# Tuning a nanobody against a HEPN domain protein

The target is a HEPN domain-containing protein from Aestuariivivens.

Target sequence: MKNQSTQLFEKAFKNLTEANKELYRPEEDIIAYSICKNSQMAIMNFLKGYLSKRGVNPDAYKTIDQLFDKCKTLNKNFEKIDLSNLNCTNHEMDSRYCHEVSKINTCFATANNLYAFLKDEKELTS

Starting nanobody, numbered sequentially rather than by an antibody scheme: QVQLQESGGGLVQAGGSLRLSCAASGNSFSSNAMGWYRQAPGKEREFVAAIANAEITHYADSVKGRFTISRDNAKNTVYLQMNSLKPEDTAVYYCASRGREYWGQGTQVTVSS

Structure prediction before any mutation:
Amino acid sequence: MKNQSTQLFEKAFKNLTEANKELYRPEEDIIAYSICKNSQMAIMNFLKGYLSKRGVNPDAYKTIDQLFDKCKTLNKNFEKIDLSNLNCTNHEMDSRYCHEVSKINTCFATANNLYAFLKDEKELTS
Amino acid sequence: QVQLQESGGGLVQAGGSLRLSCAASGNSFSSNAMGWYRQAPGKEREFVAAIANAEITHYADSVKGRFTISRDNAKNTVYLQMNSLKPEDTAVYYCASRGREYWGQGTQVTVSS
Repeated sequence: MKNQSTQLFEKAFKNLTEANKELYRPEEDIIAYSICKNSQMAIMNFLKGYLSKRGVNPDAYKTIDQLFDKCKTLNKNFEKIDLSNLNCTNHEMDSRYCHEVSKINTCFATANNLYAFLKDEKELTS
Repeated sequence: QVQLQESGGGLVQAGGSLRLSCAASGNSFSSNAMGWYRQAPGKEREFVAAIANAEITHYADSVKGRFTISRDNAKNTVYLQMNSLKPEDTAVYYCASRGREYWGQGTQVTVSS
């Protein structure tokens, strides 16, 4: 059986993969909300996976900001990650479509950068 | 602002190989998803391949197994290795960055029978 951190990292990787696939679908088939949602889910699950790997219960934290703040207390290198540019977030029903292409792409790039950081820090290998 | 420049196109016999390069300018190359599209005469531009990072790539069914996308983040460059080329691969090949936000000017690939 896989431990919790491994399951969370695998889920995050699946979220990132799905966001990337959606980014390249034929334009008439793209659901912009799905790209942003999957990218944010990837970010959340990467941060939760890190917390779990360090023996912290990830369920104690509900938002990306809360998860990220806790990660920074455990590893100062997280300060190299910039989450302030997550401008395309679906926080409300009437904003389920993020229509600004640059915001969608920034959301994905942020998730992809967090993956690269965790990989470079050797955190994704248990 | 991202600027993209393709190179490596040309004329090749069927069964041959070519390697396309796309040099990118601008910040944050390593975080950006990169892709290749192509447009044959009289046809719509179609997806060929994409790469988010070394572990996340995907391909159109028509090129899977023959084409390989890769990137070198130190050189801000993405590559498309095209093997076992067929006449139907003849097209102008376009590099794209950040999904479809930025495009290169294209490089011609012609596969003769």

Every structure and binding outcome here is a computer prediction, not a laboratory measurement.

## CDR2 beside the target's Asn112 and Tyr115

Problem: The binder's Asn53 hydrogen-bonds to the target's Asn112 and rests against Tyr115, while its His58 touches the target's Lys21. What happens with Asn53Val and His58Asn together?

Solution: The variant is predicted to bind much more weakly, and cannot be placed reliably on the target. Valine's side chain cannot hydrogen-bond, which may matter, but either mutation could be responsible.

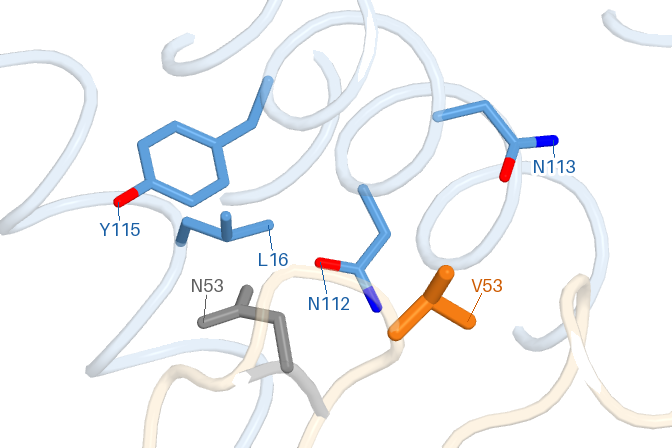
Asn53Val is shown near target Asn112 and Tyr115, with the old side chain gray, the new one orange and target residues blue. In every panel, a dashed line is a polar contact in that particular model; a bond that most other predictions lack is treated as absent in the text.

Problem: The binder's Gly99, in CDR3, only grazes the target's Leu23, Tyr24 and Asn105. How does Gly99Ala fare alongside Asn53Tyr, which replaces that same Asn112 partner?

Solution: Predicted binding is far weaker. Tyr53 lies along the target's Tyr115, Ala116 and Lys119 and hydrogen-bonds to Asp120, but the bond to Asn112 is gone. Ala99 settles against the target's Leu23 and Tyr24. The new contacts may not repay the lost bond, though the mutations' effects cannot be separated.

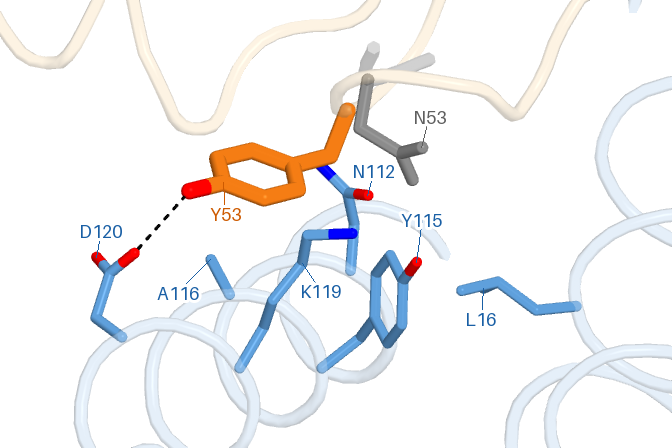
Asn53Tyr is shown with target Asn112, Tyr115, Lys119 and Asp120.

## Around the target's Tyr24

Problem: The binder's Gly35 sits at the fringe of the target's Tyr24. Its Arg100 contacts the target's Tyr24 and Glu27 and hydrogen-bonds to the backbone of Leu23 and Arg25. What do Gly35Ser and Arg100Gly do?

Solution: This pair is predicted to bind much more weakly, with no trustworthy binding arrangement. Removing arginine's long, hydrogen-bonding side chain is a plausible cause, although serine could also crowd position 35.

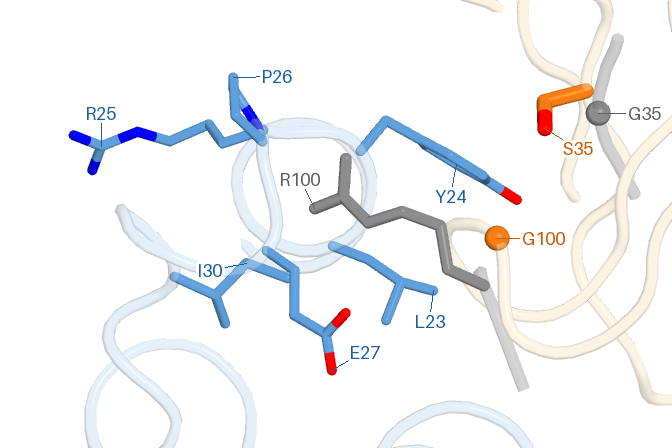
Arg100Gly and Gly35Ser are shown with target Leu23, Tyr24, Arg25 and Glu27.

Problem: What if Gly99Ala, at the lightly touching CDR3 glycine, is paired with His58Lys, which replaces the histidine against the target's Lys21?

Solution: The variant is predicted to bind more tightly and becomes the best design so far, so both mutations carry forward. Lys58 lies against the target's Tyr24, and Ala99 meets Leu23 and Tyr24. Some contacts disappear, including the one between binder Tyr37 and target Tyr24. Better nonpolar packing around Tyr24 may explain the gain, but neither mutation can take sole credit.

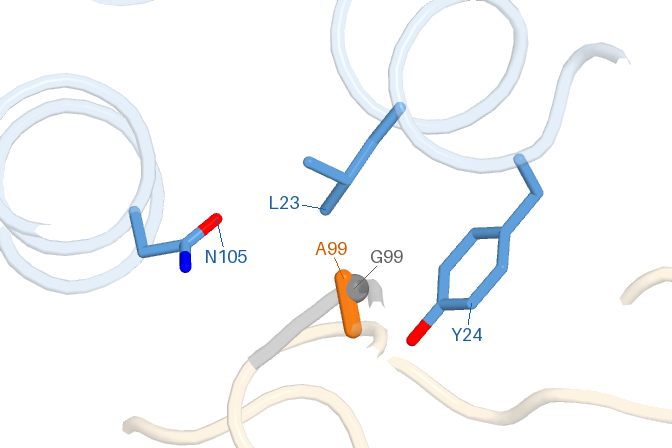
Gly99Ala is shown with target Leu23, Tyr24 and Asn105.

## The helix running from the target's Ser102 to Tyr115

Problem: The binder's Glu101, in CDR3, touches the target's Ser102 and hydrogen-bonds to Asn105. What is the effect of Glu101Met?

Solution: The prediction is much weaker binding, and the binder's position becomes uncertain. Methionine has similar reach but no carboxylate, suggesting that this polar patch needs a good hydrogen-bond acceptor.

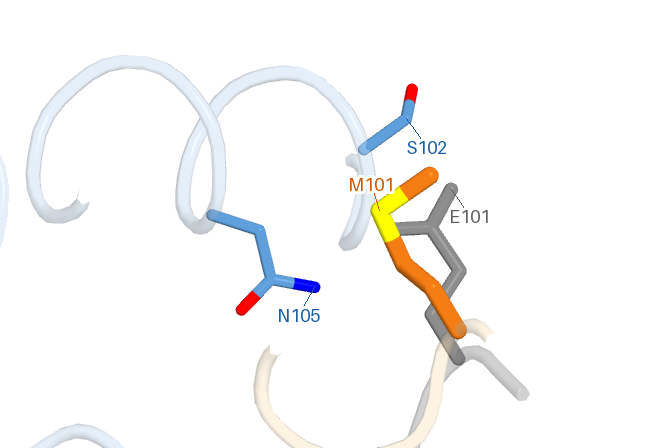
Glu101Met is shown with target Ser102 and Asn105.

Problem: The binder's Arg98 hydrogen-bonds to the target's Thr106 and the backbone of Ser102, and its own backbone bonds to Asn105. What follows from Arg98Tyr plus Asn53Met, at the Asn112 contact?

Solution: The variant is expected to bind far more weakly, and no dependable complex emerges. Both mutations replace hydrogen-bonding side chains with greasier ones, so either could cause the loss.

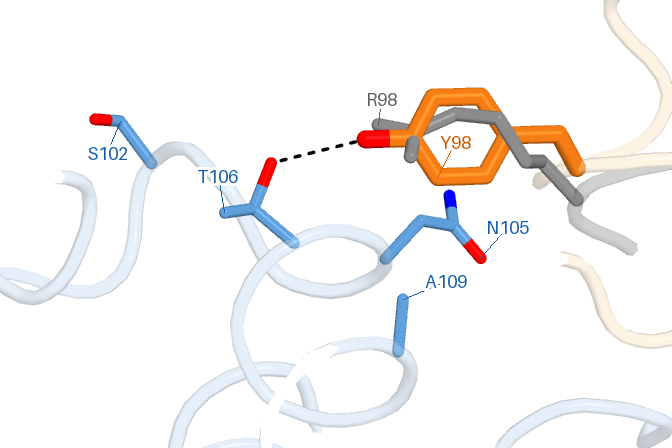
Arg98Tyr is shown with target Ser102, Asn105 and Thr106.

Problem: The binder's Ala50 rests against the target's Tyr24, and its Asn53 still meets Asn112 and Tyr115. How do Ala50Ser and Asn53Tyr perform?

Solution: Again, the variant is predicted to bind much more weakly. Ser50 keeps the Tyr24 contact. Tyr53 reaches the target's Asp120 but bonds to Asn112 only through its backbone, while binder Ala52 loses its own backbone bond to that residue. Every variant replacing Asn53 has fared badly, which hints that its amide matters, although each carried a second mutation.

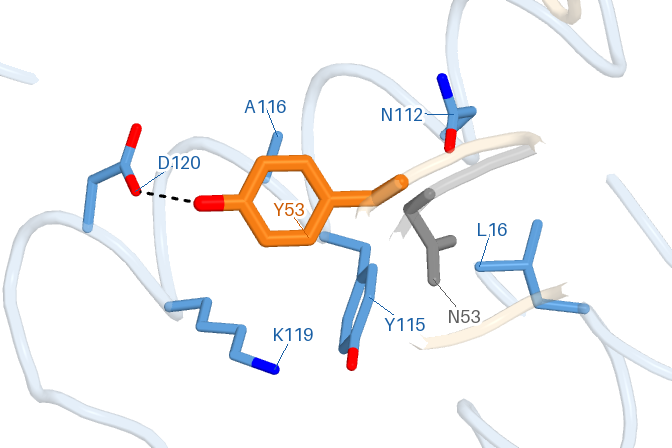
Asn53Tyr is shown with target Asn112, Tyr115, Ala116 and Asp120.

Problem: The binder's Arg98 spans the target's Ser102, Asn105 and Thr106. What does Arg98Gly do alone?

Solution: It is predicted to bind more weakly. Gly98 merely brushes the target's Tyr24 and Asn105. Binder Ala99 gains a backbone bond to Asn105 but leaves Leu23 and Tyr24. Arginine probably both grips the helix and helps position the loop.

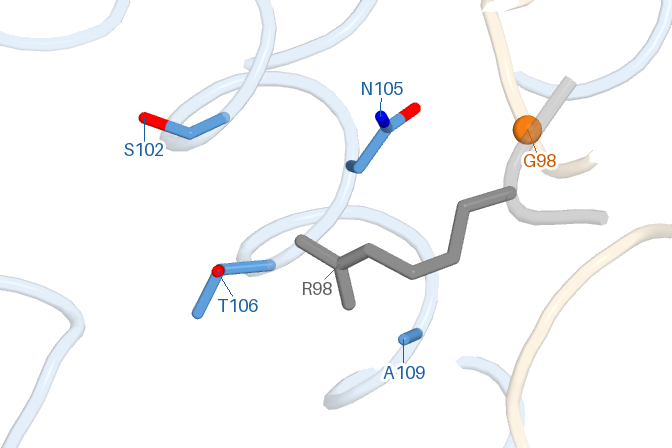
Arg98Gly is shown with target Ser102, Asn105, Thr106 and Ala109.

Problem: Returning to the binder's Glu101, beside the target's Ser102 and Asn105, what comes of Glu101Leu?

Solution: Modelled binding becomes much weaker. Leu101 hardly reaches the target's Asn105, and binder Arg98 loses its bond to the Ser102 backbone. As with methionine, the missing carboxylate is the likely cause, and it may also help hold Arg98 in place.

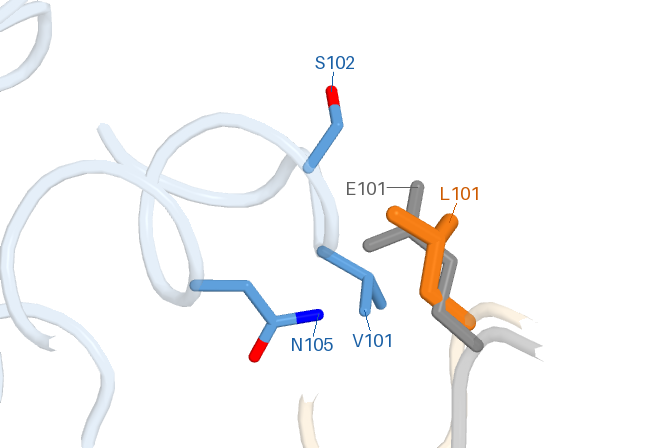
Glu101Leu is shown with target Val101, Ser102 and Asn105.

## Where CDR1 and its neighbors meet the target

Problem: The binder's Ser31, in CDR1, touches the target's Ala109 and hydrogen-bonds to Asn113, while its Ala52 sits against Phe108. Both bond to the target's Asn112 through their backbones. What about Ser31Ala with Ala52Tyr?

Solution: Much weaker binding is predicted, with no clear placement on the target. Alanine lacks the serine hydroxyl, and tyrosine may be too large for the space beside Phe108. Either could be enough.

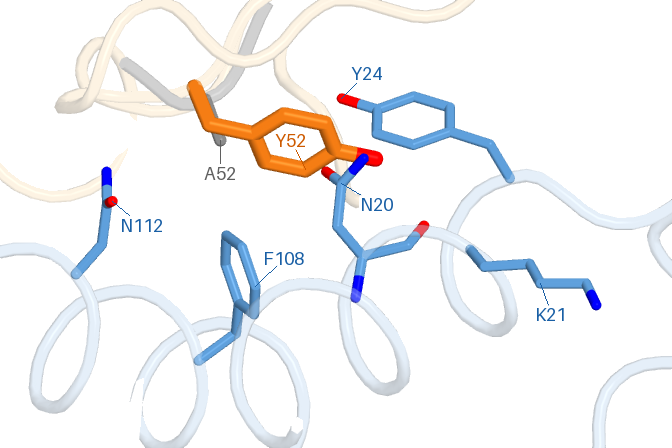
Ala52Tyr, laid onto the earlier design's pose, is shown with target Asn20, Tyr24, Phe108 and Asn112.

Problem: The binder's Ala99 nestles against the target's Leu23 and Tyr24. How does Ala99Leu change things?

Solution: The variant is predicted to bind far more weakly. Leu99 touches the same residues, so the contacts do not explain the drop. The site may simply have too little room for a larger side chain.

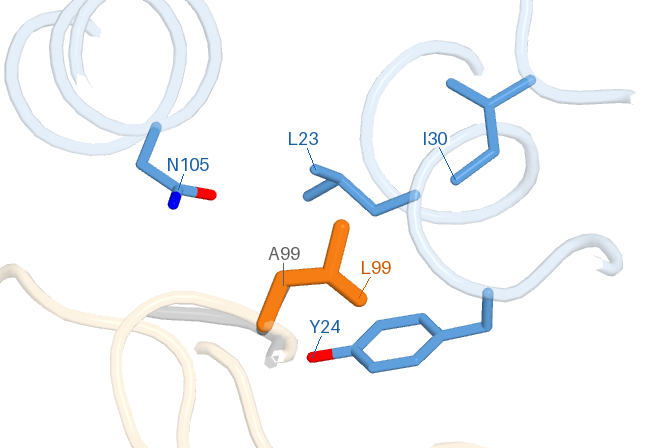
Ala99Leu is shown with target Leu23, Tyr24, Ile30 and Asn105.

Problem: The binder's Ser30 only skims the target's Asn112, whereas its Ser31 bonds to Asn112 and Asn113. What do Ser30Trp and Ser31Val bring?

Solution: They give much weaker predicted binding and an unreliable model of the complex. Valine, like alanine, lacks a hydroxyl for Asn113, but the bulky tryptophan could also disturb the loop.

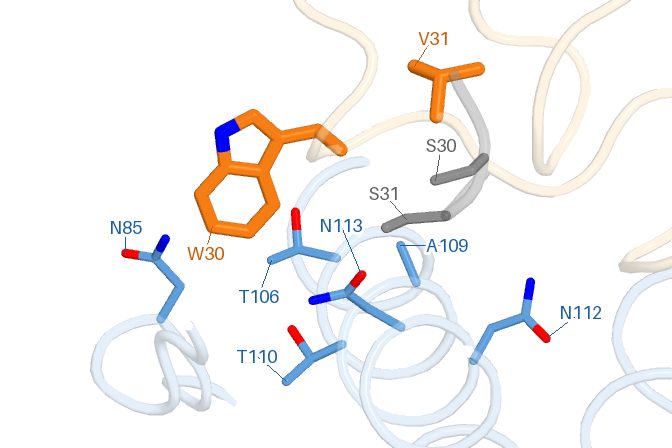
Ser31Val and Ser30Trp, laid onto the earlier design's pose, are shown with target Ala109, Asn112 and Asn113.

Problem: The binder's Glu55, in CDR2, lies against the target's Phe13 and forms a salt bridge with Lys119. What results from Glu55Gln plus Ser30Tyr, at the edge of Asn112?

Solution: This variant is also predicted to bind much more weakly, and its position is unresolved. Glutamine keeps the shape of glutamate but lacks the charge for a salt bridge. A large ring at position 30 is an equally possible cause.

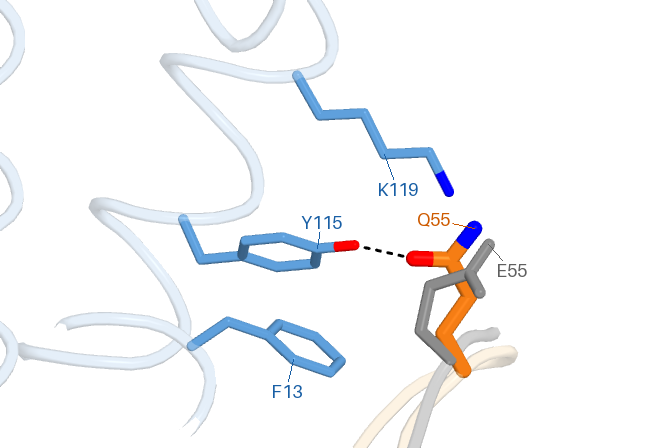
Glu55Gln is shown with target Phe13, Tyr115 and Lys119.

Problem: The binder's Ala33, in CDR1, contacts the target's Tyr24 and Phe108. What happens with Ala33Pro?

Solution: Tighter binding is predicted, so this becomes the best design so far and Pro33 is kept. Proline touches the same aromatic residues, and binder Arg100 gains a salt bridge with the target's Glu27. The compact ring may fit these aromatics more snugly while stiffening CDR1.

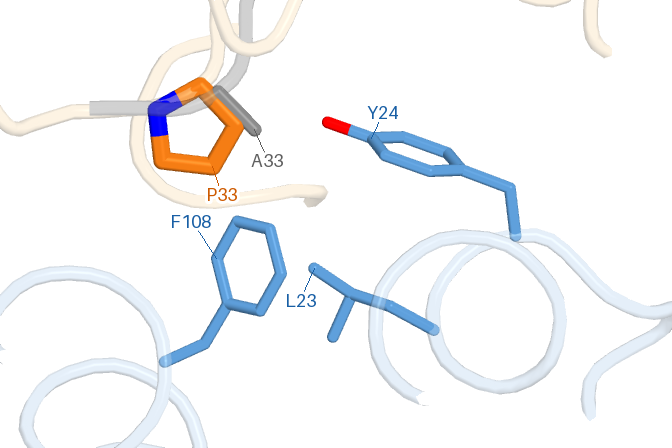
Ala33Pro is shown with target Leu23, Tyr24 and Phe108.

## CDR3 between the target's Glu27 and Asn105

Problem: The binder's Arg100 now pairs with the target's Glu27 and hydrogen-bonds to the backbone of Leu23. How does Arg100Phe fare?

Solution: It is predicted to bind much more weakly. Phe100 touches the target's Ile30 instead, while binder Pro33 loses contact with Tyr24 and binder Ser31 with Ala109. A nonpolar ring apparently cannot replace the charge and hydrogen bonding, which glycine also lacked.

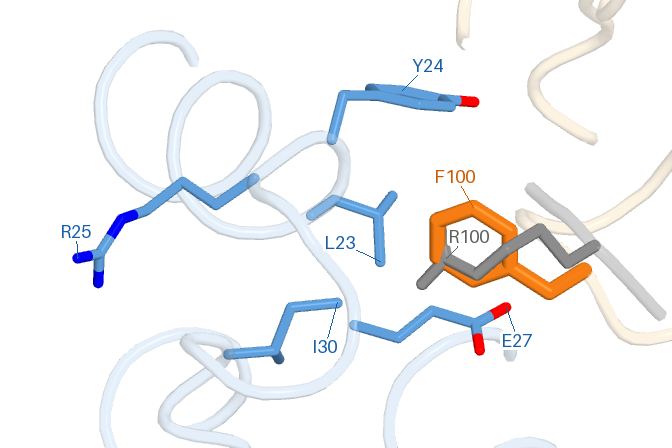
Arg100Phe is shown with target Leu23, Glu27 and Ile30.

Problem: The binder's Arg98 still bonds to the target's Ser102, Asn105 and Thr106. What is the effect of Arg98Leu?

Solution: Predicted binding weakens sharply. Leu98 leans on the target's Leu23 and Asn105 but makes no hydrogen bonds, and binder Ser31, Pro33 and Ala99 all lose contacts. Taken with the glycine and tyrosine variants, this suggests a need for arginine's long reach and polar tip.

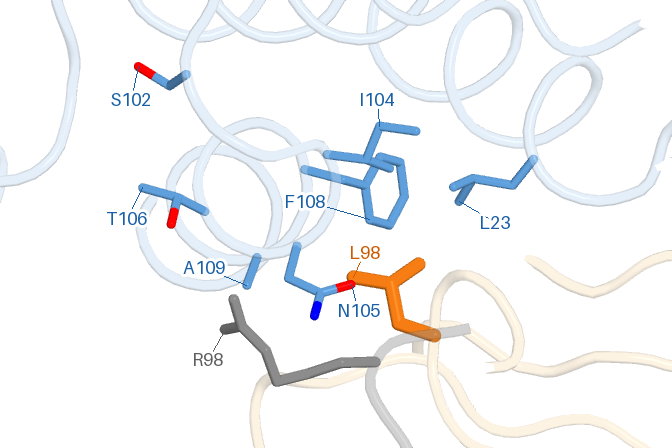
Arg98Leu is shown with target Leu23, Ser102, Asn105 and Thr106.

Problem: The binder's Met34 has only a glancing contact with the target's Tyr24, and its Glu101 bonds to Asn105. What do Met34Phe and Glu101Arg do together?

Solution: The variant is predicted to bind far more weakly. Phe34 stays at the margin of Tyr24, and Arg101 scarcely meets Asn105. Binder Arg98 loses its bond to the target's Ser102, and binder Ser31 its bond to Asn113. Losing the carboxylate fits the other results at position 101, though Phe34 may contribute.

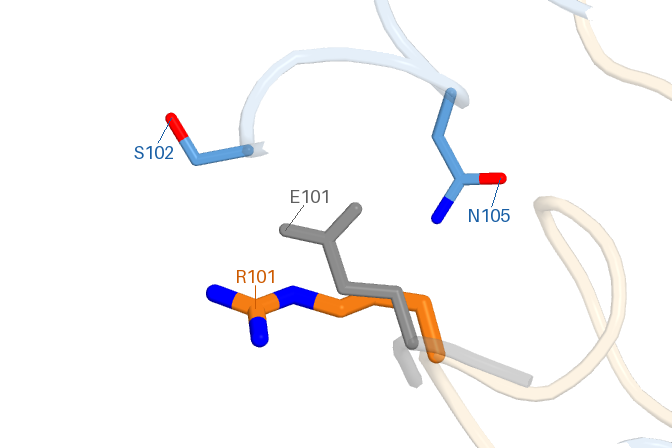
Glu101Arg is shown with target Ser102 and Asn105.

## The whole interface

The best design overall carries Ala33Pro, His58Lys and Gly99Ala. It is predicted to bind much more tightly than the starting nanobody, with a confidently modelled interface.

Final sequence: QVQLQESGGGLVQAGGSLRLSCAASGNSFSSNPMGWYRQAPGKEREFVAAIANAEITKYADSVKGRFTISRDNAKNTVYLQMNSLKPEDTAVYYCASRAREYWGQGTQVTVSS

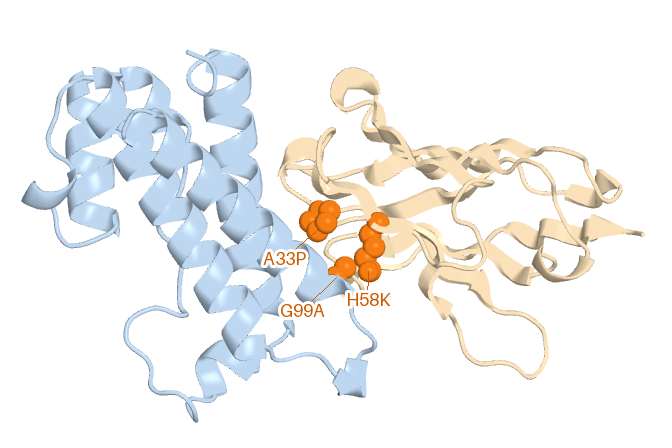
The final complex is shown with the target pale blue, the binder pale orange and side chains that differ from the start as orange spheres.

The predictions favor close, nonpolar packing around the target's Leu23, Tyr24 and Phe108. The binder supplies compact side chains at Pro33, Ala50, Ala52 and Ala99, with Phe47 and Lys58 also covering Tyr24. Nearby, binder Ile56 covers the target's Phe13, Leu16 and Asn20.

Around that patch, they favor specific polar partners. In CDR3, that means Arg98 for the target's Ser102, Asn105 and Thr106, Arg100 for Glu27 and the Leu23 backbone, and Glu101 for Asn105. Each has support from a single mutation. They also favor keeping binder Ser31 and Asn53 by the target's Asn113 and Asn112, and binder Glu55 by Lys119, although that evidence comes only from paired mutations.

The changes to avoid, by these predictions, are trading those polar side chains for greasy ones, cutting the arginines back to glycine, and enlarging Ala99 to leucine. Large rings at binder positions 30 and 52 are also suspect, though neither was tested alone.